# Designing a minibinder for an RNA 2',3'-cyclic phosphodiesterase

The target is the RNA 2',3'-cyclic phosphodiesterase of Caldanaerobius.

Target sequence: MRTFIAVHLNQEAIDDLTNMQKYLKGNNVKARYTPEDNFHITLKFLGEIEYADIQRIYDALKDKFTDIKPFYIRLNKVGYFPGDKNIRVLWAGVSDKKRGLNALYNVINRELSGIGYSEDKRPFRSHVTIAREVEKNSEIIKVIKGYKFTSGEFLIDRISLMDSRIDGNKRVYTPLFDIRL

Starting binder: MLFDEKSFKNLSEEEVLKIMKEFFEKNGLDYSLFSDRELLEMYPFMIENKYILIDFVQEIEFERR

The two are predicted to dock like this:
């Protein structure tokens, strides 16, 4: 099973993202839009794991976040990742004044390196993917230059190990476990 | 255009492609998943912030399955 560790958004932040998607769809911007149920912030990709590895990962992490209290973040500006004909990824940035996501990332990397997962020593950067393979046009330029999310802060109080698989013609993310902060 | 022309700063496309492919190899990334044109489009982005580039290439590699 292909897996990653993530944190979740609240409904107000999700609604803000879907409202941007509705704006783009209403202006005939073709893209692979992220399904509402799939919005998240990735902390670490684990790749292919075996069913037995779920318990190993949980046991490595379950008691390691006691020094990290729940914290607030918010969506901020829009960014992109380039492609040839299209924008490959359109994303929302995250404002994290307490650097709580960085703290989670550092614990996860350290503890999973102890059970054989590669440690990523790069500075952590966070985002929420809004759409992929986005048609280039003037509406995307407007969004990237100046779109403002109106949702407030939302609480990060858990991390999840997520399963990623294709069910029919759509990608489905399913939590395998949660760890509360 | 969404963005101005790519800024190669006196480098040929061949030189930029070499830089990008070496960058991918050094960081354990698979440039065979991207066309040469896509790699050229990434170059100004890599110069501005290489860590964002690595993050999105890893995401694209993960999501291709």
């Amino acid at each position: 099973m292909r897996t990653f560790i993530a944190v979740h958004l609240n409904q107000e932040a999700i609604d803000d993202l879907t409202n941007m998607q509705k704006y783009l769809k209403g202006n005939n911007v073709k893209a692979r839009y992220t399904p509402e149920d799939n919005f998240h912030i990735t902390l670490k990709f684990l790749g292919e794991i075996e069913y037995a590895d779920i318990q190993r990962i949980y046991d490595a992490l379950k008691d390691k976040f006691t020094d990290i209290k729940p914290f607030y973040i918010r969506l901020n500006k829009v960014g992109y990742f380039p492609g040839d004909k299209n924008i490959r990824v359109l994303w929302a940035g995250v404002s994290d004044k307490k650097r709580g996501l960085n703290a989670l990332y550092n614990v996860i990397n350290r503890e999973l390196s102890g059970i054989g997962y590669s440690e990523d020593k790069r500075p952590f950067r966070s985002h929420v993917t809004i759409a992929r393979e986005v048609e280039k046009n003037s509406e995307i330029i407007k969004v990237i230059k100046g779109y403002k999310f109106t949702s407030g802060e939302f609480l990060i109080d858990r991390i999840s190990l997520m399963d990623s698989r294709i069910d029919g013609n759509k990608r489905v993310y399913t939590p395998l476990f949660d760890i509360r902060l | 255009m969404l963005f101005d022309e790519k800024s190669f700063k006196n480098l040929s496309e061949e030189e930029v492609l070499k830089i990008m492919k070496e960058f991918f190899e050094k960081n354990g990334l698979d440039y065979s998943l991207f066309s040469d044109r896509e790699l050229l489009e990434m170059y100004p982005f890599m110069i501005e912030n290489k860590y964002i580039l690595i993050d999105f290439v890893q995401e694209i590699e993960f999501e291709r399955r």

All structures and outcomes here are computed predictions, untested by experiment.

## 1. p.Glu41Ala/p.Asp55Ala

Problem: The template, our best binder so far, is initially the starting design. Its Glu41 (helix 3) touches target Gly83, and its Asp55 (helix 4) forms a salt bridge with target Arg122. Do these swaps reduce predicted binding?

Solution: No, predicted binding holds, and the template stays. Ala41 only grazes the target and Ala55 has no steady contact. Binder Asn27 gains hydrogen bonds to target Arg122, perhaps compensating.

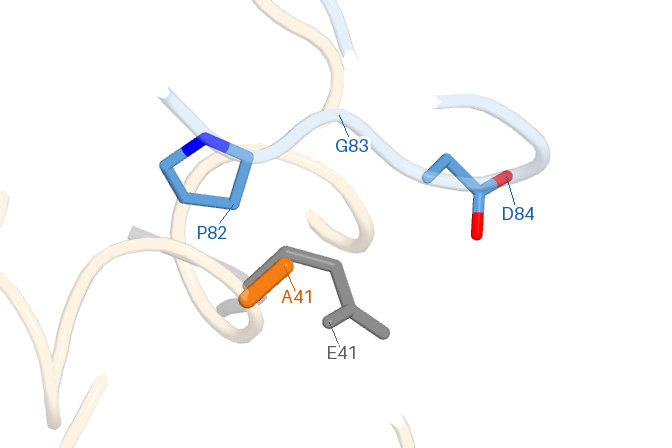
The swap p.Glu41Ala beside target Pro82, Gly83 and Asp84, with the old side chain gray, the new one orange and target residues blue. Only one of the repeated predictions is pictured each time, with dashes for its possible hydrogen bonds; the text goes by what most predictions agree on, which may be fewer bonds.

## 2. p.Glu41Ala/p.Ile52Met

Problem: Binder Glu41 touches target Gly83, while Ile52 (helix 4) rests against target Arg125. Is this mutant a weaker or stronger predicted partner?

Solution: Stronger, it appears, and both swaps enter the template. Met52 also reaches target Trp91, Ala41 makes little contact, and binder Arg37 gains a salt bridge to target Asp84. Long, flexible methionine plausibly suits the aromatic ring, though neither swap is tested alone.

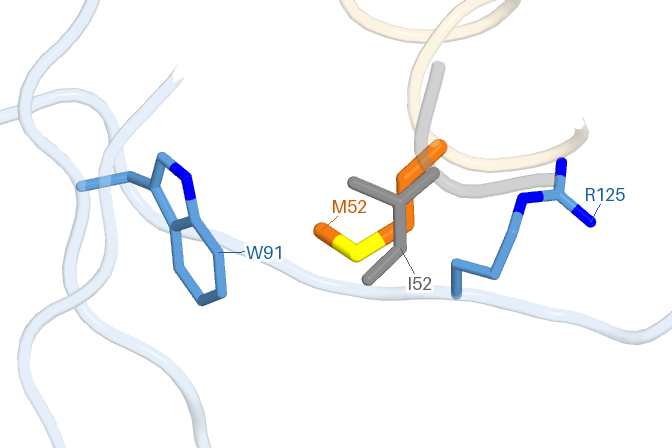
The swap p.Ile52Met with target Trp91 and Arg125.

## 3. p.Phe56Tyr/p.Glu61Arg

Problem: On helix 4, Phe56 fills a patch of target Phe81, Val89, Trp91 and His127, while Glu61 grazes target Arg2. Would you expect this mutant to bind less or more avidly than the template?

Solution: Far less avidly, by prediction. Tyr56 meets target Arg88 but loses Trp91 and His127, and Arg61 finds no lasting partner. A hydroxyl may fit poorly in this largely nonpolar patch.

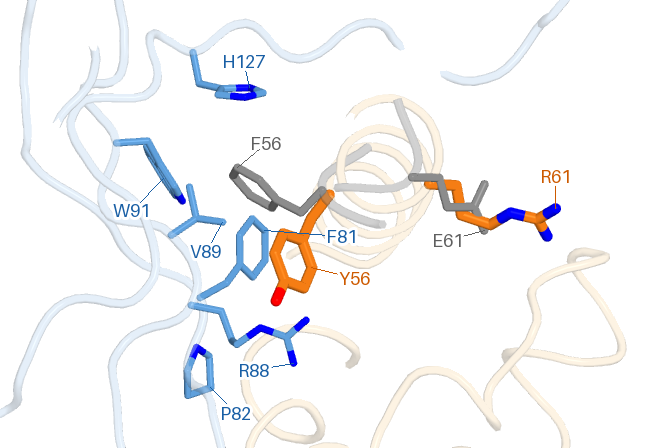
The swaps p.Phe56Tyr/p.Glu61Arg with target Phe81, Val89, Trp91 and His127.

## 4. p.Phe56Glu/p.Phe62Ala

Problem: Binder Phe56 occupies that same patch. Phe62 (helix 4) lies against target Arg2, Thr3, Phe4, Phe45 and Ser164. Do these swaps reduce predicted binding?

Solution: Yes, they reduce it, and the modelled binder sits differently. Glu56 pairs with target Arg88, while Ala62 moves to target Ile166, Lys170 and Arg171. Removing both rings probably deprives the original pose of its hydrophobic anchors.

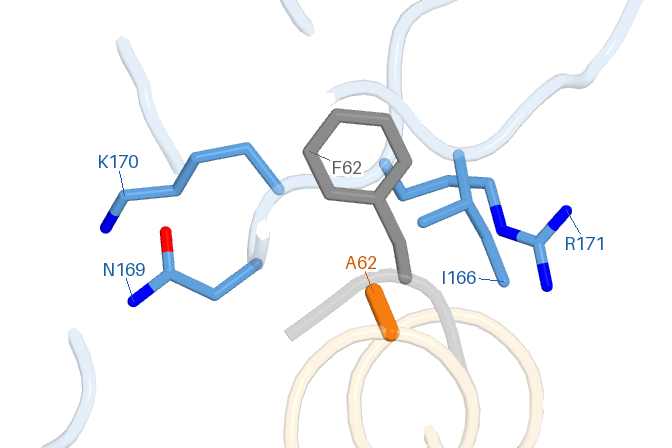
The swap p.Phe62Ala near target Ile166, Lys170 and Arg171, with the old binder overlaid on the new pose.

## 5. p.Glu59Asp/p.Phe62Asp

Problem: Glu59 (helix 4) touches target Phe45, hydrogen-bonds to His127 and Thr129, and forms a salt bridge with Arg132. Binder Phe62 covers the pocket around target Phe4. Is this mutant a weaker or stronger predicted partner?

Solution: Much weaker, it appears. Asp59 keeps only the salt bridge, and Asp62 merely brushes target Arg2. Aspartate seems too short for the hydrogen bonds and too polar for the pocket.

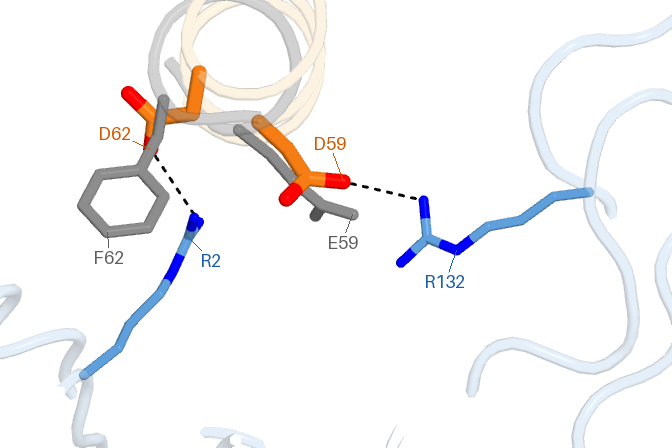
The swaps p.Glu59Asp/p.Phe62Asp with target Arg2 and Arg132, the old binder overlaid on the new pose.

## 6. p.Glu59Asp/p.Ile60Leu

Problem: Binder Glu59 bonds to target His127, Thr129 and Arg132. Its neighbor Ile60 touches target Phe81, Arg88 and Val89. Should this mutant bind less or more avidly than the template?

Solution: Far less avidly, by prediction. Asp59 again keeps the salt bridge without the hydrogen bonds, and Leu60 loses target Val89. Both swaps preserve chemical character, so length or branching probably matters.

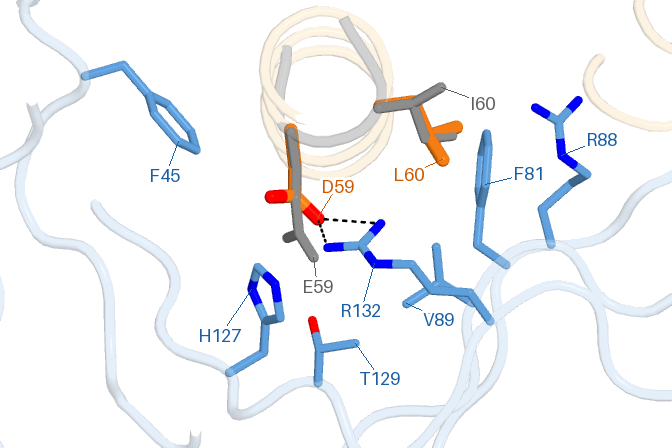
The swaps p.Glu59Asp/p.Ile60Leu with target Phe81, Val89, His127, Thr129 and Arg132.

## 7. p.Asp55Asn/p.Phe62Asn

Problem: Binder Asp55 pairs with target Arg122. Binder Phe62 fills its pocket, its backbone hydrogen-bonded to target Arg2. Do these swaps reduce predicted binding?

Solution: Yes, they reduce it. Asn55 bonds to the backbone of target Arg125 instead. Asn62 keeps its backbone bond but loses target Thr3, Phe4 and Ser164. Since mutant 1 tolerates losing Asp55, the underfilled pocket is the likelier cause.

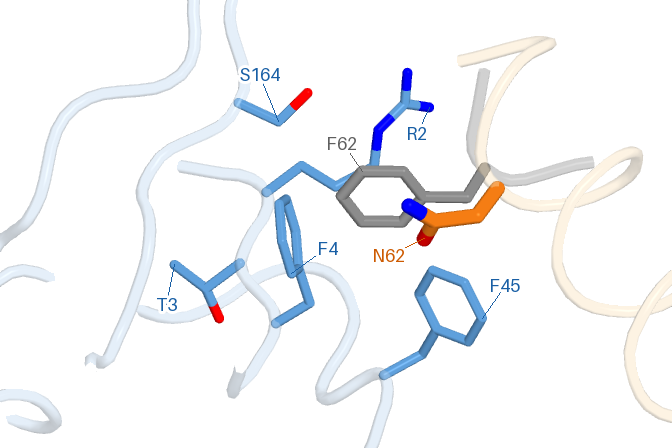
The swap p.Phe62Asn with target Arg2, Thr3, Phe4, Phe45 and Ser164.

## 8. p.Phe34Tyr/p.Tyr51Gln

Problem: Phe34, in a binder loop, touches target Arg88. Tyr51 (helix 4) lies against target Arg122 and Pro123, its backbone hydrogen-bonded to Arg122. Is this mutant a weaker or stronger predicted partner?

Solution: Much weaker, it appears. Tyr34 scarcely reaches target Arg88, and Gln51 keeps both neighbors but loses the backbone bond. Glutamine may brace this target loop less well than tyrosine.

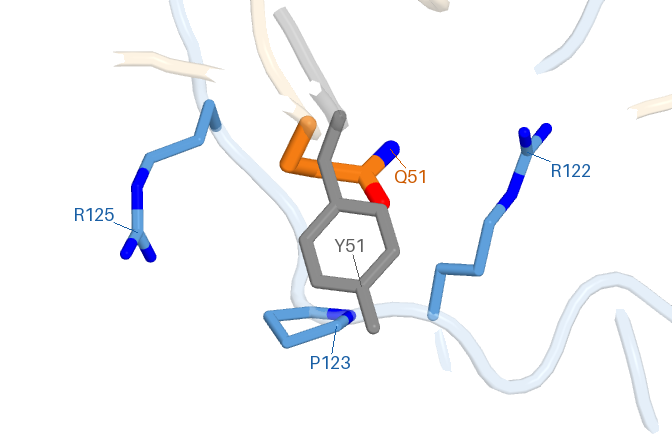
The swap p.Tyr51Gln with target Arg122, Pro123 and Arg125.

## 9. p.Phe56Leu/p.Gln58Lys

Problem: Binder Phe56 contacts target Phe81, Val89, Trp91 and His127, and Gln58 (helix 4) touches target Phe45. Would you expect less or more avid binding than the template's?

Solution: About equally avid, by prediction, so the template stays. Leu56 keeps all those contacts, suggesting that aromaticity is unnecessary. Lys58 gains a salt bridge to target Asp120 but approaches the positive Arg122, and these effects may cancel.

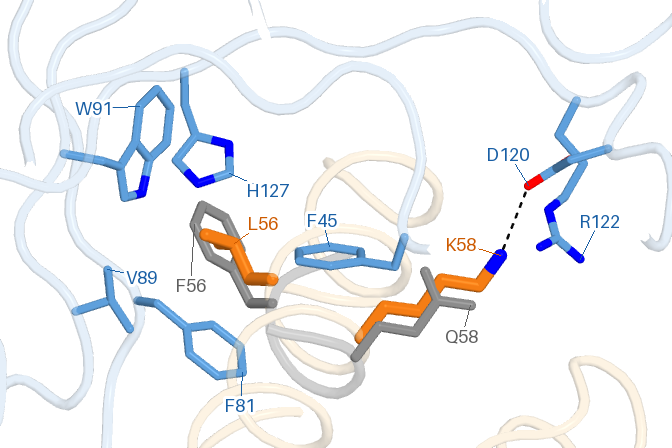
The swaps p.Phe56Leu/p.Gln58Lys with target Phe45, Phe81, Trp91, Asp120 and Arg122.

## 10. p.Phe45Tyr/p.Phe62Tyr

Problem: The binder's own Phe45 (helix 3) rests on target Phe81 and Pro82, while its Phe62 occupies the pocket. Does adding a hydroxyl to each reduce predicted binding?

Solution: Yes, it reduces it greatly. Tyr45 keeps its contacts. Tyr62 hydrogen-bonds to the backbone of target Gly47 but leaves Thr3, Phe4 and Ser164, so the new bond may come at the expense of packing.

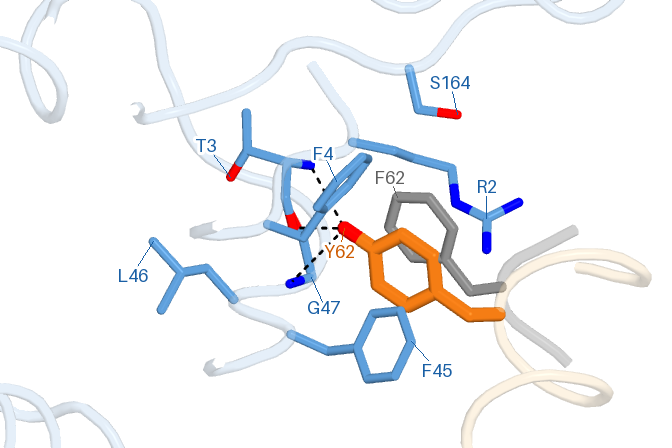
The swap p.Phe62Tyr with target Thr3, Phe4, Phe45, Gly47 and Ser164.

## 11. p.Glu38Ile/p.Tyr51Phe

Problem: Glu38 (helix 3) forms a salt bridge with target Arg88, and binder Tyr51 lies along target Arg122 and Pro123. Is this mutant a weaker or stronger predicted partner?

Solution: Much weaker, it appears. Uncharged Ile38 loses the bridge and touches target Asp84. Phe51 retains its packing but, like glutamine, loses the backbone bond to target Arg122. Either loss could matter, and a ring alone may not suffice at 51.

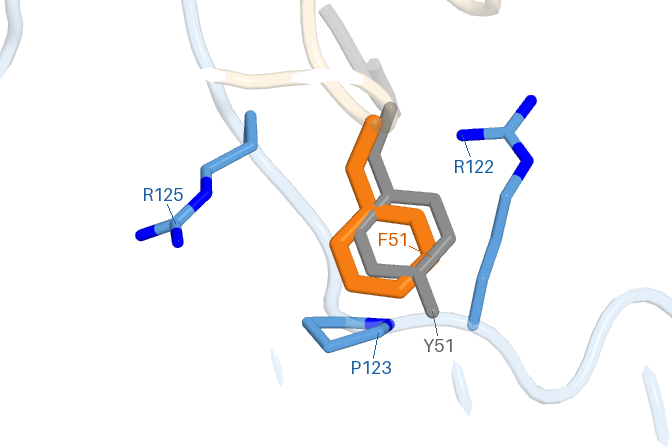
The swap p.Tyr51Phe with target Arg122, Pro123 and Arg125.

## 12. p.Phe34Asn/p.Asp55Trp

Problem: Binder Phe34 touches target Arg88, and binder Asp55 pairs with target Arg122. Should this mutant bind less or more avidly than the template?

Solution: About equally avidly, by prediction, and neither swap is kept. Asn34 hydrogen-bonds to target Arg88, while Trp55 spreads over target Thr42, Leu43, Phe45, Tyr105, Phe124 and Arg125. Lost salt bridges at binder positions 55 and 38 may offset the added packing.

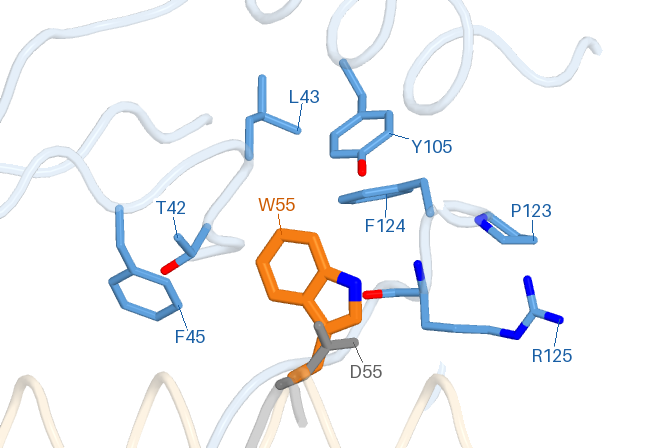
The swap p.Asp55Trp with target Thr42, Leu43, Phe45, Tyr105 and Phe124.

## 13. p.Tyr51Gln/p.Glu59Asp

Problem: Binder Tyr51 holds target Arg122 and Pro123, while binder Glu59 bonds to target His127, Thr129 and Arg132. Do these swaps reduce predicted binding?

Solution: Yes, they reduce it sharply. Gln51 loses its backbone bond and Asp59 its hydrogen bonds, though the salt bridge survives. Both swaps appear in earlier poor mutants, so either or both may be responsible.

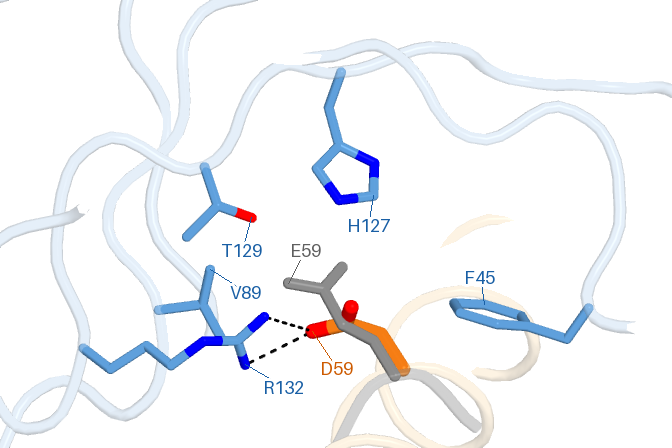
The swap p.Glu59Asp with target Phe45, His127, Thr129 and Arg132.

## 14. p.Tyr51Gln/p.Phe62Arg

Problem: Binder Tyr51 lies on target Arg122 and Pro123, and binder Phe62 fills the pocket beside target Arg2. Is this mutant a weaker or stronger predicted partner?

Solution: Much weaker, it appears. Gln51 touches only target Arg122. Arg62 keeps its backbone bond but packs against target Phe45 alone. A positive charge probably suits neither the nonpolar pocket nor the neighboring arginine.

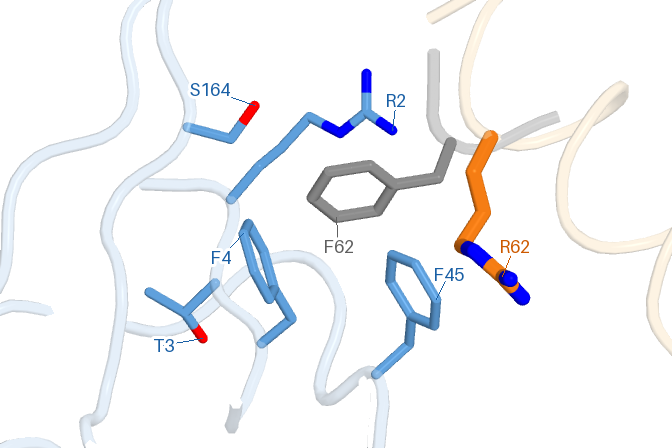
The swap p.Phe62Arg with target Arg2, Phe4, Phe45 and Ser164.

## 15. p.Arg37Val/p.Phe56Met

Problem: Arg37 (helix 3) forms a salt bridge with target Asp84, and binder Phe56 sits in the patch around target Trp91. Would you expect less or more avid binding than the template's?

Solution: Less avid, by prediction. Val37 touches target Asp84 without the bridge, and Met56 keeps phenylalanine's partners. Mutant 9 loses that bridge without harm, so the contacts leave this decline largely unexplained.

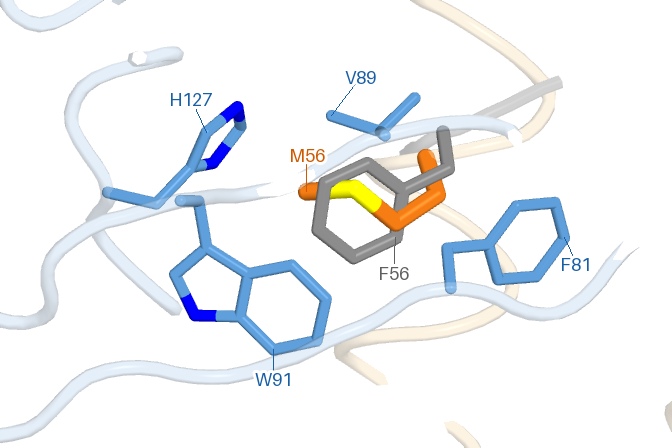
The swap p.Phe56Met with target Phe81, Val89, Trp91 and His127.

## 16. p.Met52Phe/p.Glu59Asn

Problem: Binder Met52 touches target Trp91 and Arg125, and binder Glu59 bonds to target His127, Thr129 and Arg132. Do these swaps reduce predicted binding?

Solution: Yes, they reduce it. Phe52 loses target Trp91, perhaps because a rigid ring cannot follow methionine's path. Asn59 loses target His127 and Thr129, and its salt bridge to Arg132 becomes a hydrogen bond.

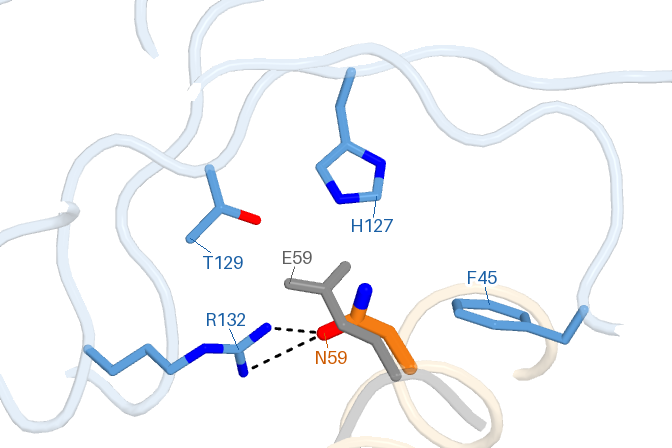
The swap p.Glu59Asn with target Phe45, His127, Thr129 and Arg132.

## 17. p.Glu38Asp/p.Phe56Leu

Problem: Binder Glu38 pairs with target Arg88, and binder Phe56 contacts target Phe81, Val89, Trp91 and His127. Is this mutant a weaker or stronger predicted partner?

Solution: Stronger, it appears, and both swaps enter the template. Asp38 keeps the salt bridge and adds a hydrogen bond to the backbone of target Asp84. Leu56 keeps its partners, and binder Val57 now reaches target Phe81. The shorter acid may fit this loop better, though the swaps could act together.

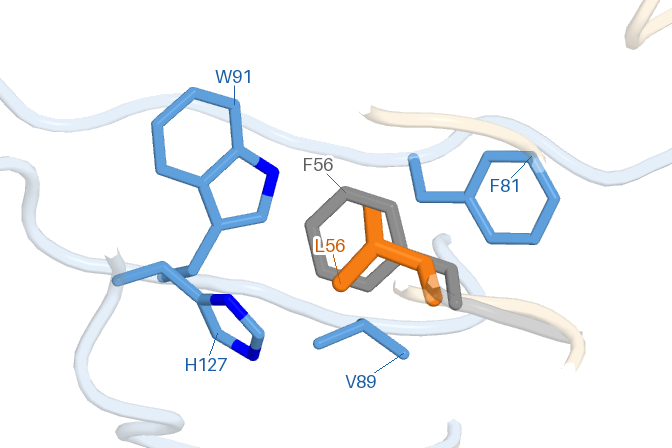
The swap p.Phe56Leu with target Phe81, Val89, Trp91 and His127.

## 18. p.Arg37Tyr/p.Glu59Ala

Problem: Binder Arg37 now touches target Asp84 without a salt bridge, while binder Glu59 still bonds to target His127, Thr129 and Arg132. Should this mutant bind less or more avidly than the template?

Solution: About equally avidly, by prediction, so the template stays. Tyr37 touches target Asp84, and Ala59 retains only target Phe45. Binder Asn27 gains hydrogen bonds to target Arg122, possibly compensating. Glu59's bonds thus seem dispensable here, and a poorly placed polar group may cost more than none.

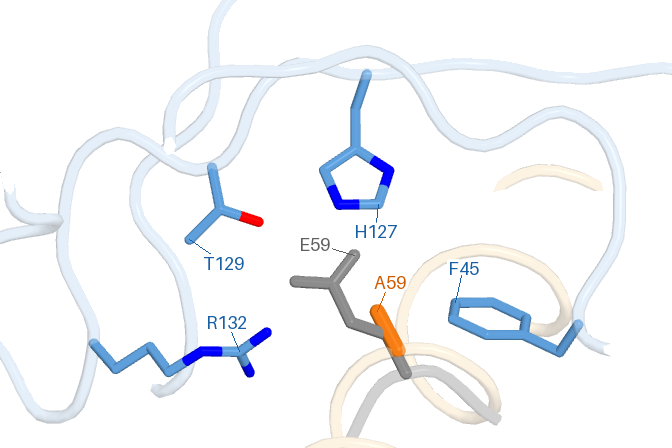
The swap p.Glu59Ala with target Phe45, His127, Thr129 and Arg132.

## What the target wants

The best design is mutant 17, carrying p.Glu38Asp/p.Glu41Ala/p.Ile52Met/p.Phe56Leu. It has a confidently modelled interface and is predicted to bind far better than the start.

Final binder: MLFDEKSFKNLSEEEVLKIMKEFFEKNGLDYSLFSDRDLLAMYPFMIENKYMLIDLVQEIEFERR

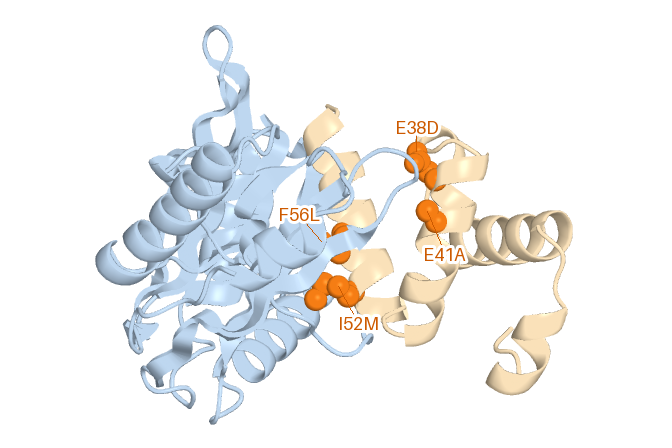
The final complex, with the target pale blue, the binder pale orange and side chains that differ from the start as orange spheres.

Because swaps come in pairs, preferences at single positions are inferences. The predictions favor hydrophobic anchors on binder helix 4: phenylalanine at 62 against target Phe4 and Phe45, leucine or phenylalanine at 56 and isoleucine at 60 against target Phe81 and Val89, and methionine at 52 reaching target Trp91. They also favor tyrosine at 51 along target Arg122 and Pro123.

Among the binder's polar contacts, they favor aspartate at 38 facing target Arg88, and glutamate at 59, although alanine is tolerated there alongside Tyr37. Position 41 can be small, and 55 accepts very different sizes. The predictions argue against polar or charged groups at 56 and 62, including tyrosine's hydroxyl, against replacing Tyr51, and against aspartate or asparagine at 59.